The target was a bacterial protein containing a VOC (vicinal oxygen chelate) domain, and the chain used here may represent just one domain of it.

Target sequence: MYTSVNHTSFTVSDVDRSVTFYTDALGMKLLNISERDSEFSEQVTGIPGAHLKIAYVEAANYRIELIQYLAPAAEKIDTRTCNVGSAHVAFNVDDLQGMYEEMSGKGVKFISEPCTIPAGPNKGGKVVYLEDPDSNTLEFIQPAPH

Its binding site combined a helix, the strand following it and the end of another helix. The binder was a 69-residue minibinder with two helices.

Starting binder: SLEEDLEFYKRAEKNNLEAAEENIEEAKEAKESGEDPEEYKVVAKYLLSRYKKFQEKVKELEKEIKKEQ

Structure prediction before any mutation:
């Protein structure tokens, strides 16, 4: 039986830089940072020679895992949401326009200005996509007011 | 701009120090309650290291801005 979601994970090129982005620019909380033993990492990931540096950040009781492969050398892929295999995390927020303006002033790359959602379960709310330093996608949704 | 960068690094400096202090306090509370404080200590050390790096960056930017004035 599934009991809960533990986390979503993004692979990043430099976990220290990503911690700066997620905590200082996005206002998330750093929960943990550690380095994994290569024997265990290889066994779990199936990646020969895997050597990991991992941070956990949290917002709204949701955990994001940031993984840097110290080995092997990582290749950056095209993470745009049109590509098969891409994934992103969406957060509900209370003031999307205010967050958009503040975070844009800190250099966060938003894909657009906040847009009104025209249909579906979030109809009447507002939405925006944004990118982390490695082009991983996050999404903010301000639910429609009641 | 140099001023926008300075504003960012001053905020990051303050935020990392405050977060480190929170983790130091959480480590103390964990030890007093019989829980393992180690994770809080690890996070606090990391945040203090970042705080010191940001503090140095702030000093460099303040010096650079003075040169342009």
């Amino acid at each position: 039986m599934y009991t809960s979601v533990n986390h979503t994970s993004f692979t990043v090129s430099d976990v220290d830089r990503s911690v700066t982005f997620y905590t200082d620019a996005l206002g998330m909380k750093l929960l943990n940072i550690s380095e994994r033993d290569s024997e265990f990492s290889e066994q779990v990931t199936g990646i020969p020679g895997a050597h990991l540096k991992i941070a956990y950040v949290e917002a709204a009781n949701y955990r994001i895992e940031l993984i840097q492969y110290l080995a092997p050398a990582a290749e950056k892929i095209d993470t745009r949401t049109c590509n098969v295999g891409s994934a992103h995390v969406a957060f509900n927020v209370d003031d999307l326009q205010g967050m958009y303006e503040e975070m844009s002033g800190k250099g966060v790359k938003f894909i657009s200005e906040p847009c009104t959602i025209p249909a579906g379960p979030n109809k009447g709310g507002k939405v925006v996509y944004l990118e982390d330093p490695d082009s991983n996608t996050l999404e903010f949704i301000q639910p429609a007011p009641h | 701009s140099l001023e926008e960068d300075l504003e960012f690094y001053k905020r990051a400096e303050k935020n990392n120090l405050e977060a480190a202090e929170e983790n130091i306090e959480e480590a103390k509370e964990a030890k007093e309650s019989g829980e393992d404080p180690e994770e809080y200590k690890v996070v606090a050390k990391y945040l203090l290291s970042r705080y010191k790096k940001f503090q140095e960056k702030v000093k460099e930017l303040e010096k650079e801005i003075k040169k342009e004035q």

All structures and effects described here came from computation, and none was checked by experiment.

In the starting model, the binder's first helix placed Arg11 against target Lys106, while Ala12 and Asn16 met target Asp24. On the second helix, Glu39 hydrogen-bonded to target Asn32, Val43 touched target Leu30 and Asn32, and Leu47 rested on that same leucine. Binder Tyr46 and Arg50 reached the target helix carrying Asp16. Each variant was made from the best design so far, the current lead, and compared with it. All substitutions were in the binder.

The first variant, p.Lys31Glu, was predicted to be neutral. This position on the first helix made no lasting contact with the target as either lysine or glutamate, so the charge reversal had no obvious partner to affect. The starting design remained the current lead.

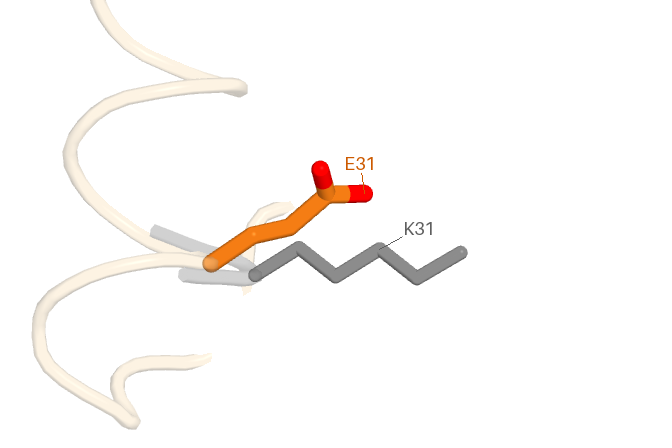
Close-up of p.Lys31Glu, with the old side chain gray and the new one orange; target residues, blue in these close-ups, are too distant to appear. Here and below, any dashes link polar atoms that lie close in one sampled model; the text follows the consensus of the predictions, so the two can differ.

With p.Glu39Asn/p.Leu47Ile/p.Arg50Ala, computed binding went down, and the binder could no longer be placed reliably. Glu39 had bonded to target Asn32, and Leu47 had covered target Leu30. Arg50 had hydrogen-bonded to target Thr20 and the backbone of Asp16, and formed a salt bridge with target Asp24. Alanine can make none of those side-chain bonds, which made it a plausible culprit, but the three changes were not separated.

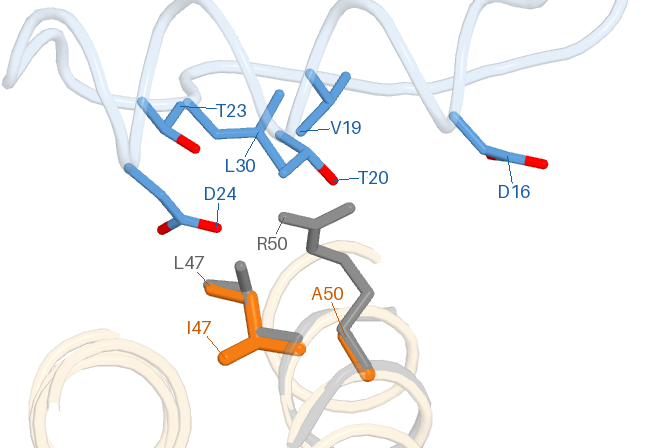
Close-up of p.Leu47Ile/p.Arg50Ala, overlaid on the earlier pose, with target Asp16, Thr20, Asp24 and Leu30.

The substitution p.Glu4Gln was predicted to be harmless, though no gain. Neither the acid nor the amide, near the start of the first helix, engaged the target steadily. Elsewhere, binder Val43 lost touch with target Asn32 at no evident cost. The current lead stayed the same.

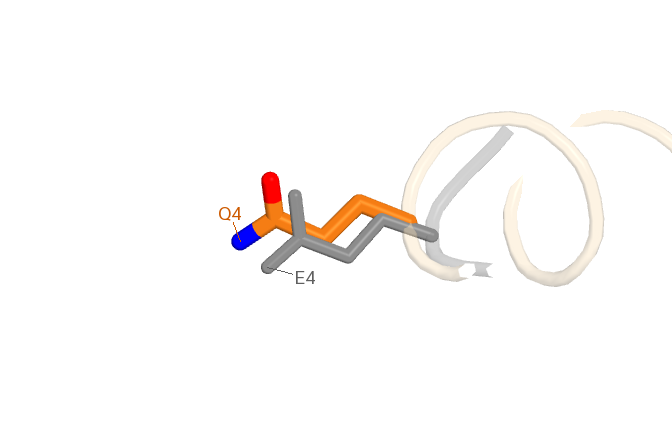
Close-up of p.Glu4Gln, with no target residue near enough to be drawn.

For p.Arg50Tyr, the prediction was deleterious, and the position of the binder became uncertain. Arginine had offered a flexible chain ending in a positive group with several hydrogen-bond donors, suited to target Asp16, Thr20 and Asp24. Tyrosine is also large, but it is rigid and uncharged, so size alone apparently could not serve this acidic patch.

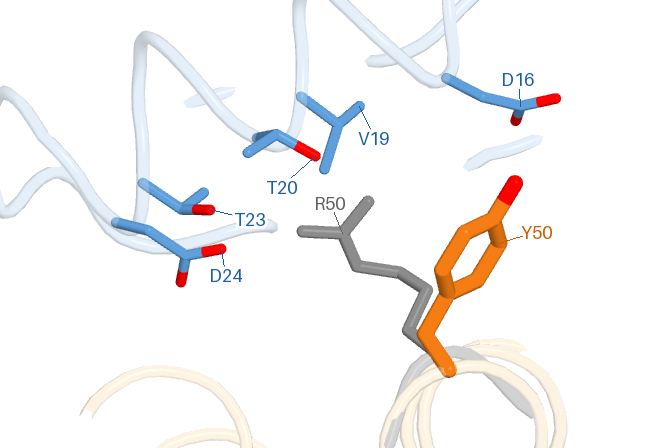
Close-up of p.Arg50Tyr, overlaid on the earlier pose, with target Asp16, Thr20 and Asp24.

The modelled interface deteriorated with p.Phe8Leu/p.Glu39Gln/p.Tyr46Gln, which yielded no dependable binding geometry. Phe8 had only grazed target Thr20 and Asp24, and Glu39 had bonded to target Asn32. Tyr46 had hydrogen-bonded to target Asp16 while its ring lay against target Val19, Leu30 and Ile33. Glutamine would cover that hydrophobic patch poorly, although the other substitutions may have contributed.

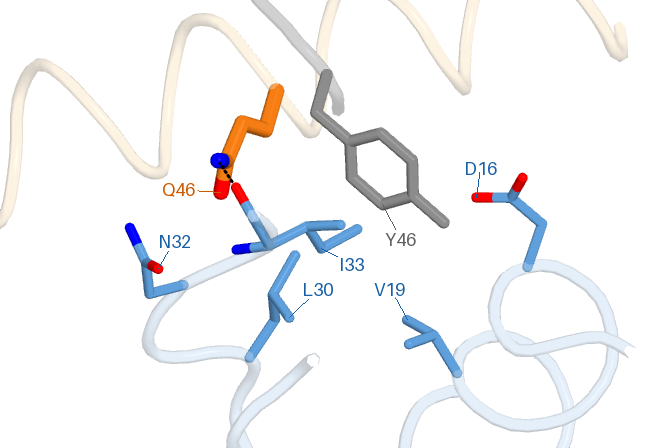
Close-up of p.Tyr46Gln with target Asp16, Val19, Leu30 and Ile33.

On its own, p.Tyr46Phe was predicted to be harmful, again leaving the binder's placement unresolved. Phenylalanine retains the ring that had covered target Val19, Leu30 and Ile33, and lacks only the hydroxyl. The likely inference was that the hydrogen bond to target Asp16 mattered, perhaps because such a directional bond holds the ring in register.

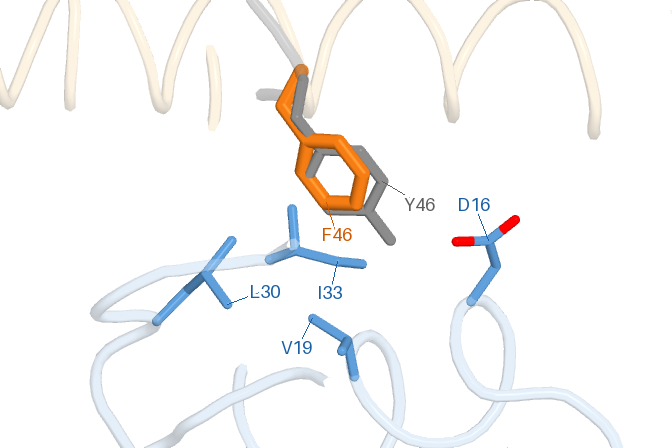
Close-up of p.Tyr46Phe with target Asp16, Val19, Leu30 and Ile33.

Computed binding went down with p.Asn15Lys, and no trustworthy complex emerged. Asn15, on the first helix, had merely brushed target Asp24, so lost contacts did not explain the result. A lysine might have been expected to pair with that acid, but its length, or repulsion from nearby target Lys106, may have prevented a good fit.

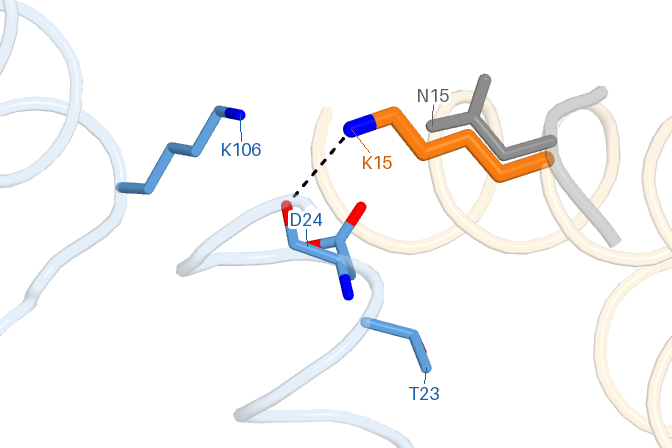
Close-up of p.Asn15Lys with target Thr23, Asp24 and Lys106.

The variant p.Arg50Pro was predicted to be deleterious and had no well-defined position on the target. Proline could not reproduce the arginine's bonds to target Asp16, Thr20 and Asp24. It also lacks the backbone hydrogen that helices use for bonding, so it may have distorted the second helix. The starting design was still the current lead.

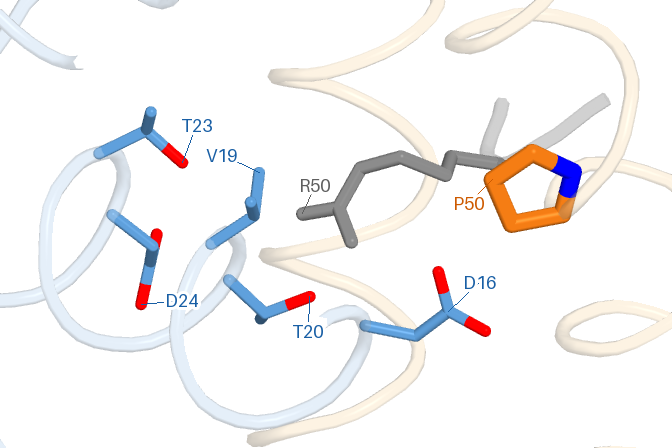
Close-up of p.Arg50Pro with target Asp16, Thr20 and Asp24.

With p.Glu4Gln/p.Glu39Gln/p.Leu47His, the modelled interface improved, and all three substitutions entered the current lead. Gln4 still had no steady partner. Gln39 stayed against target Asn32 but now hydrogen-bonded to the backbone of target Leu31; an amide, unlike a carboxylate, can donate to a strand's carbonyl. His47 took over the leucine's contact with target Leu30.

The gain came despite the loss of binder Asn16's bond to target Asp24, Val43's contact with target Asn32 and Arg50's bond to the target Asp16 backbone. Since p.Glu4Gln alone had been neutral, positions 39 and 47 were the likelier sources.

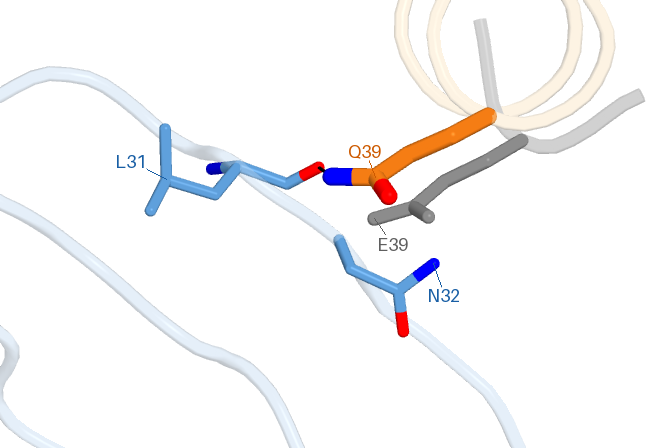
Close-up of p.Glu39Gln with target Leu31 and Asn32.

The combination p.Ala12Tyr/p.Glu26Pro/p.Arg50Ile was predicted to be harmful. Ala12 had lightly touched target Asp24, whereas Tyr12 pressed against target Thr20 and Asp24 and bonded to the backbone of target Lys106. Pro26 gave up the glutamate's salt bridge to target Lys29. Ile50 rested on target Asp16, where the arginine had been only loosely engaged in this lead.

The whole binder shifted. Its Phe8 and Tyr9 reached target Arg17, and Phe8 also met target Phe21, but Glu22 lost its salt bridge to target Lys29 and Gln39 its backbone bond. New contacts apparently did not repay the displacement, and the current lead was kept.

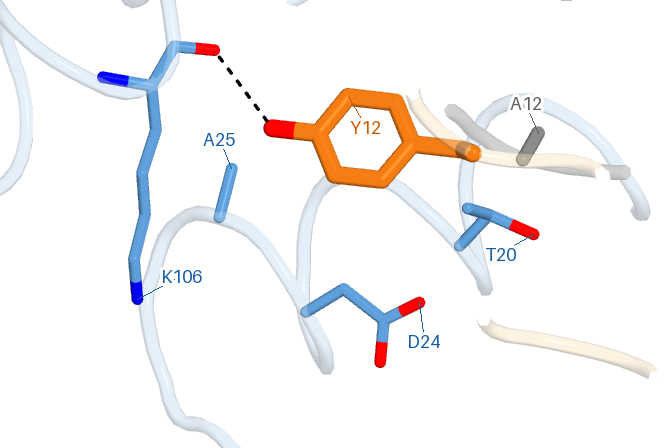
Close-up of p.Ala12Tyr, with the old binder overlaid on the new pose, beside target Thr20, Asp24, Ala25 and Lys106.

Computed binding went down sharply for p.Val43Met/p.Arg50Lys/p.Phe54Leu, and the binder could not be positioned with any assurance. Val43 had sat against target Leu30, while Arg50 and Phe54 had skimmed the target helix around Thr20. Methionine may have crowded the strand, and lysine keeps arginine's charge without its broad bonding group. No single cause could be assigned.

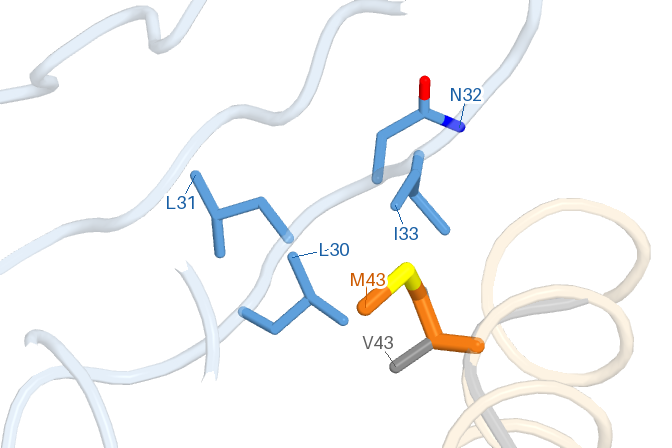
Close-up of p.Val43Met, overlaid on the earlier pose, with target Leu30, Leu31, Asn32 and Ile33.

The modelled interface deteriorated with p.Ile24Leu/p.Gln39Glu/p.His47Leu, which restored two starting residues. Binder position 24 had no steady target contact in either form. Glu39 bonded to target Asn32 in place of the Leu31 backbone, and Leu47 met target Leu30 as histidine had. Binder Ala12, Asn16 and Arg50 regained their interactions with target Asp24, but Glu22 and Glu26 lost their salt bridges to target Lys29, and Tyr46 left target Val19. The result suggested that Gln39, His47 or both supported a better seating, and both were retained.

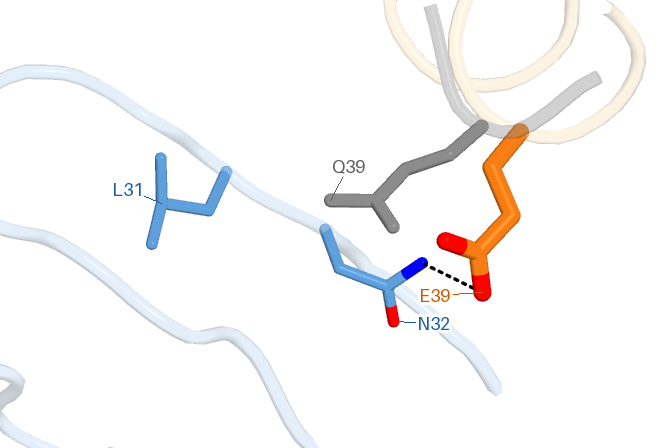
Close-up of p.Gln39Glu with target Leu31 and Asn32.

For p.Glu13Thr/p.Lys14Gln/p.Lys63Glu, the prediction was beneficial, and this variant became the current lead. None of these positions held a steady target contact before or after, so direct contacts offered no explanation. Elsewhere, binder Phe8 settled against target Asp24, Ala25 and Lys106, while Arg11 drew away from that lysine and Gln39 from target Asn32. A change in overall charge or in the seating of the first helix may have been responsible.

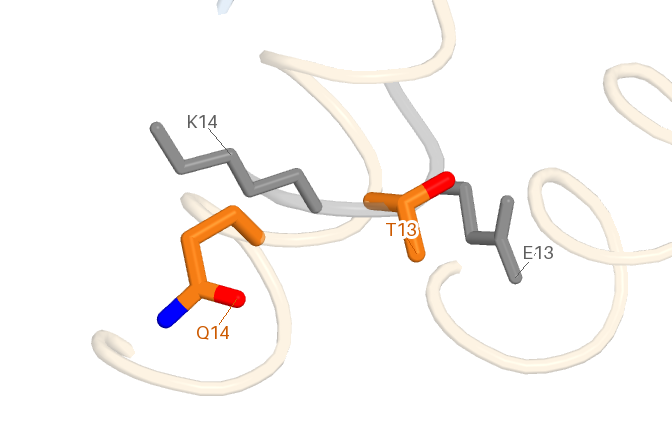
Close-up of p.Glu13Thr/p.Lys14Gln, with no target residue near enough to be drawn.

Computed binding went up with p.Arg11Phe, which was carried into the current lead. Arg11 had made only glancing contact with target Glu102 and Lys106, the latter a like charge. Phe11 lay against Lys106, probably helping because an aromatic ring can cover a lysine's hydrocarbon chain without repelling its tip. Along the same helix, binder Gln4 gained a hydrogen bond to the backbone of target Gly105, and Asn15 gained one to target Asp24.

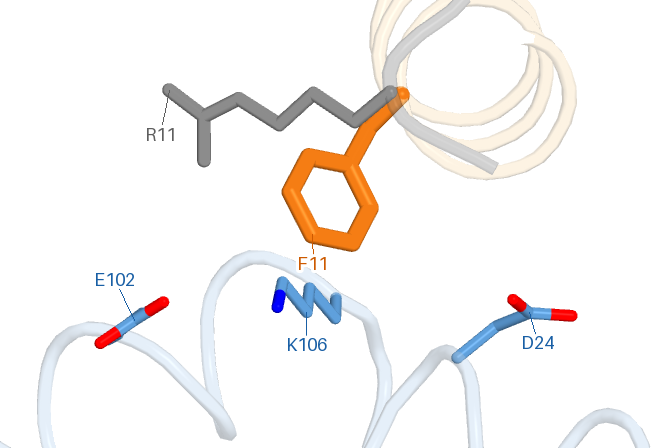
Close-up of p.Arg11Phe with target Asp24, Glu102 and Lys106.

The variant p.Phe8Leu/p.Ala12Pro/p.Val43Leu was predicted to be strongly deleterious, and no reliable arrangement of the complex remained. Phe8 had spanned target Thr20, Asp24, Ala25 and Lys106, Ala12 had fitted against Asp24, and Val43 against target Leu30. A smaller side chain at 8, a helix-breaking proline at 12 and a larger side chain at 43 could each have done damage. None was kept.

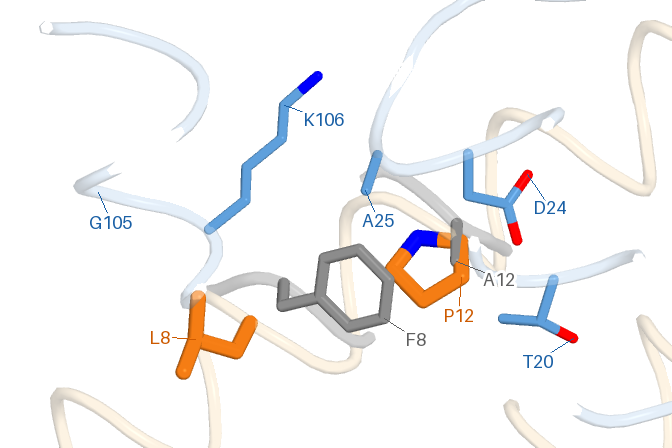
Close-up of p.Phe8Leu/p.Ala12Pro with target Thr20, Asp24, Ala25 and Lys106.

With p.Glu25Lys/p.Gln39Glu/p.Glu62Lys, computed binding stayed about level, and the current lead was unchanged. Binder positions 25 and 62 had no lasting target partners with either charge. Glu39 exchanged the bond to the target Leu31 backbone for contact and a hydrogen bond with target Asn32. Unless the changes offset one another, either arrangement served, which pointed indirectly to His47 in the earlier gain.

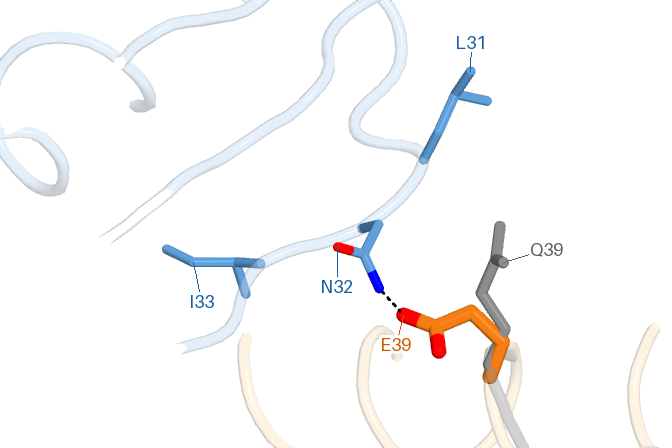
Close-up of p.Gln39Glu with target Leu31, Asn32 and Ile33.

The substitution p.Gln39Ser was predicted to be neutral. The short serine lost the backbone hydrogen bond and hardly reached target Leu31 or Asn32. That bond therefore seemed dispensable in this background, and the current lead kept Gln39.

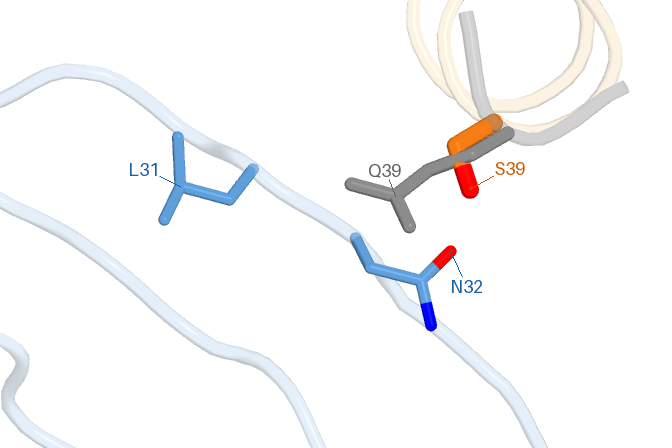
Close-up of p.Gln39Ser with target Leu31 and Asn32.

The best design overall carried p.Glu4Gln/p.Arg11Phe/p.Glu13Thr/p.Lys14Gln/p.Glu39Gln/p.Leu47His/p.Lys63Glu. Its predicted binding was far better than that of the start, and its interface was modelled with confidence.

Final binder: SLEQDLEFYKFATQNNLEAAEENIEEAKEAKESGEDPEQYKVVAKYHLSRYKKFQEKVKELEEEIKKEQ

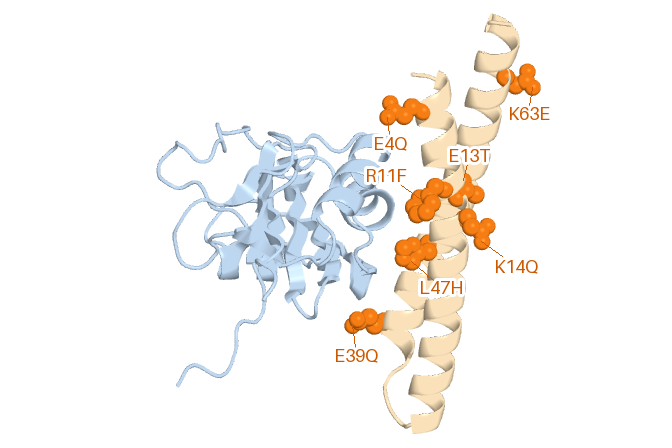
The whole final complex, with the target pale blue, the binder pale orange and the side chains that differ from the start as orange spheres.

On the binder's second helix, the predictions favored tyrosine at 46, with its ring on target Val19, Leu30 and Ile33 and its hydroxyl on target Asp16. They also favored arginine at 50, which in the final model bonded to target Thr20 and the Asp16 backbone; every variant replacing it fared worse. Val43 and His47 covered target Leu30, and Phe54 met target Thr20, although none of these was varied alone.

On the first helix, the predictions favored an aromatic ring at 11 against target Lys106, the only gain traced to a single substitution. Beside it, the best design had an aromatic Phe8, a small Ala12, and the amides Asn15 and Asn16 bonding to target Asp24. Binder Gln4 reached the target Gly105 backbone, and Glu26 paired with target Lys29. Position 39 tolerated several polar side chains.

The predictions argued against removing the Tyr46 hydroxyl, replacing Arg50, and placing a positive charge at 11 or 15, near target Lys106. Proline within the helices and larger side chains at 12 or 43 also appeared only in poorer variants, although, apart from proline at 50, always alongside other substitutions.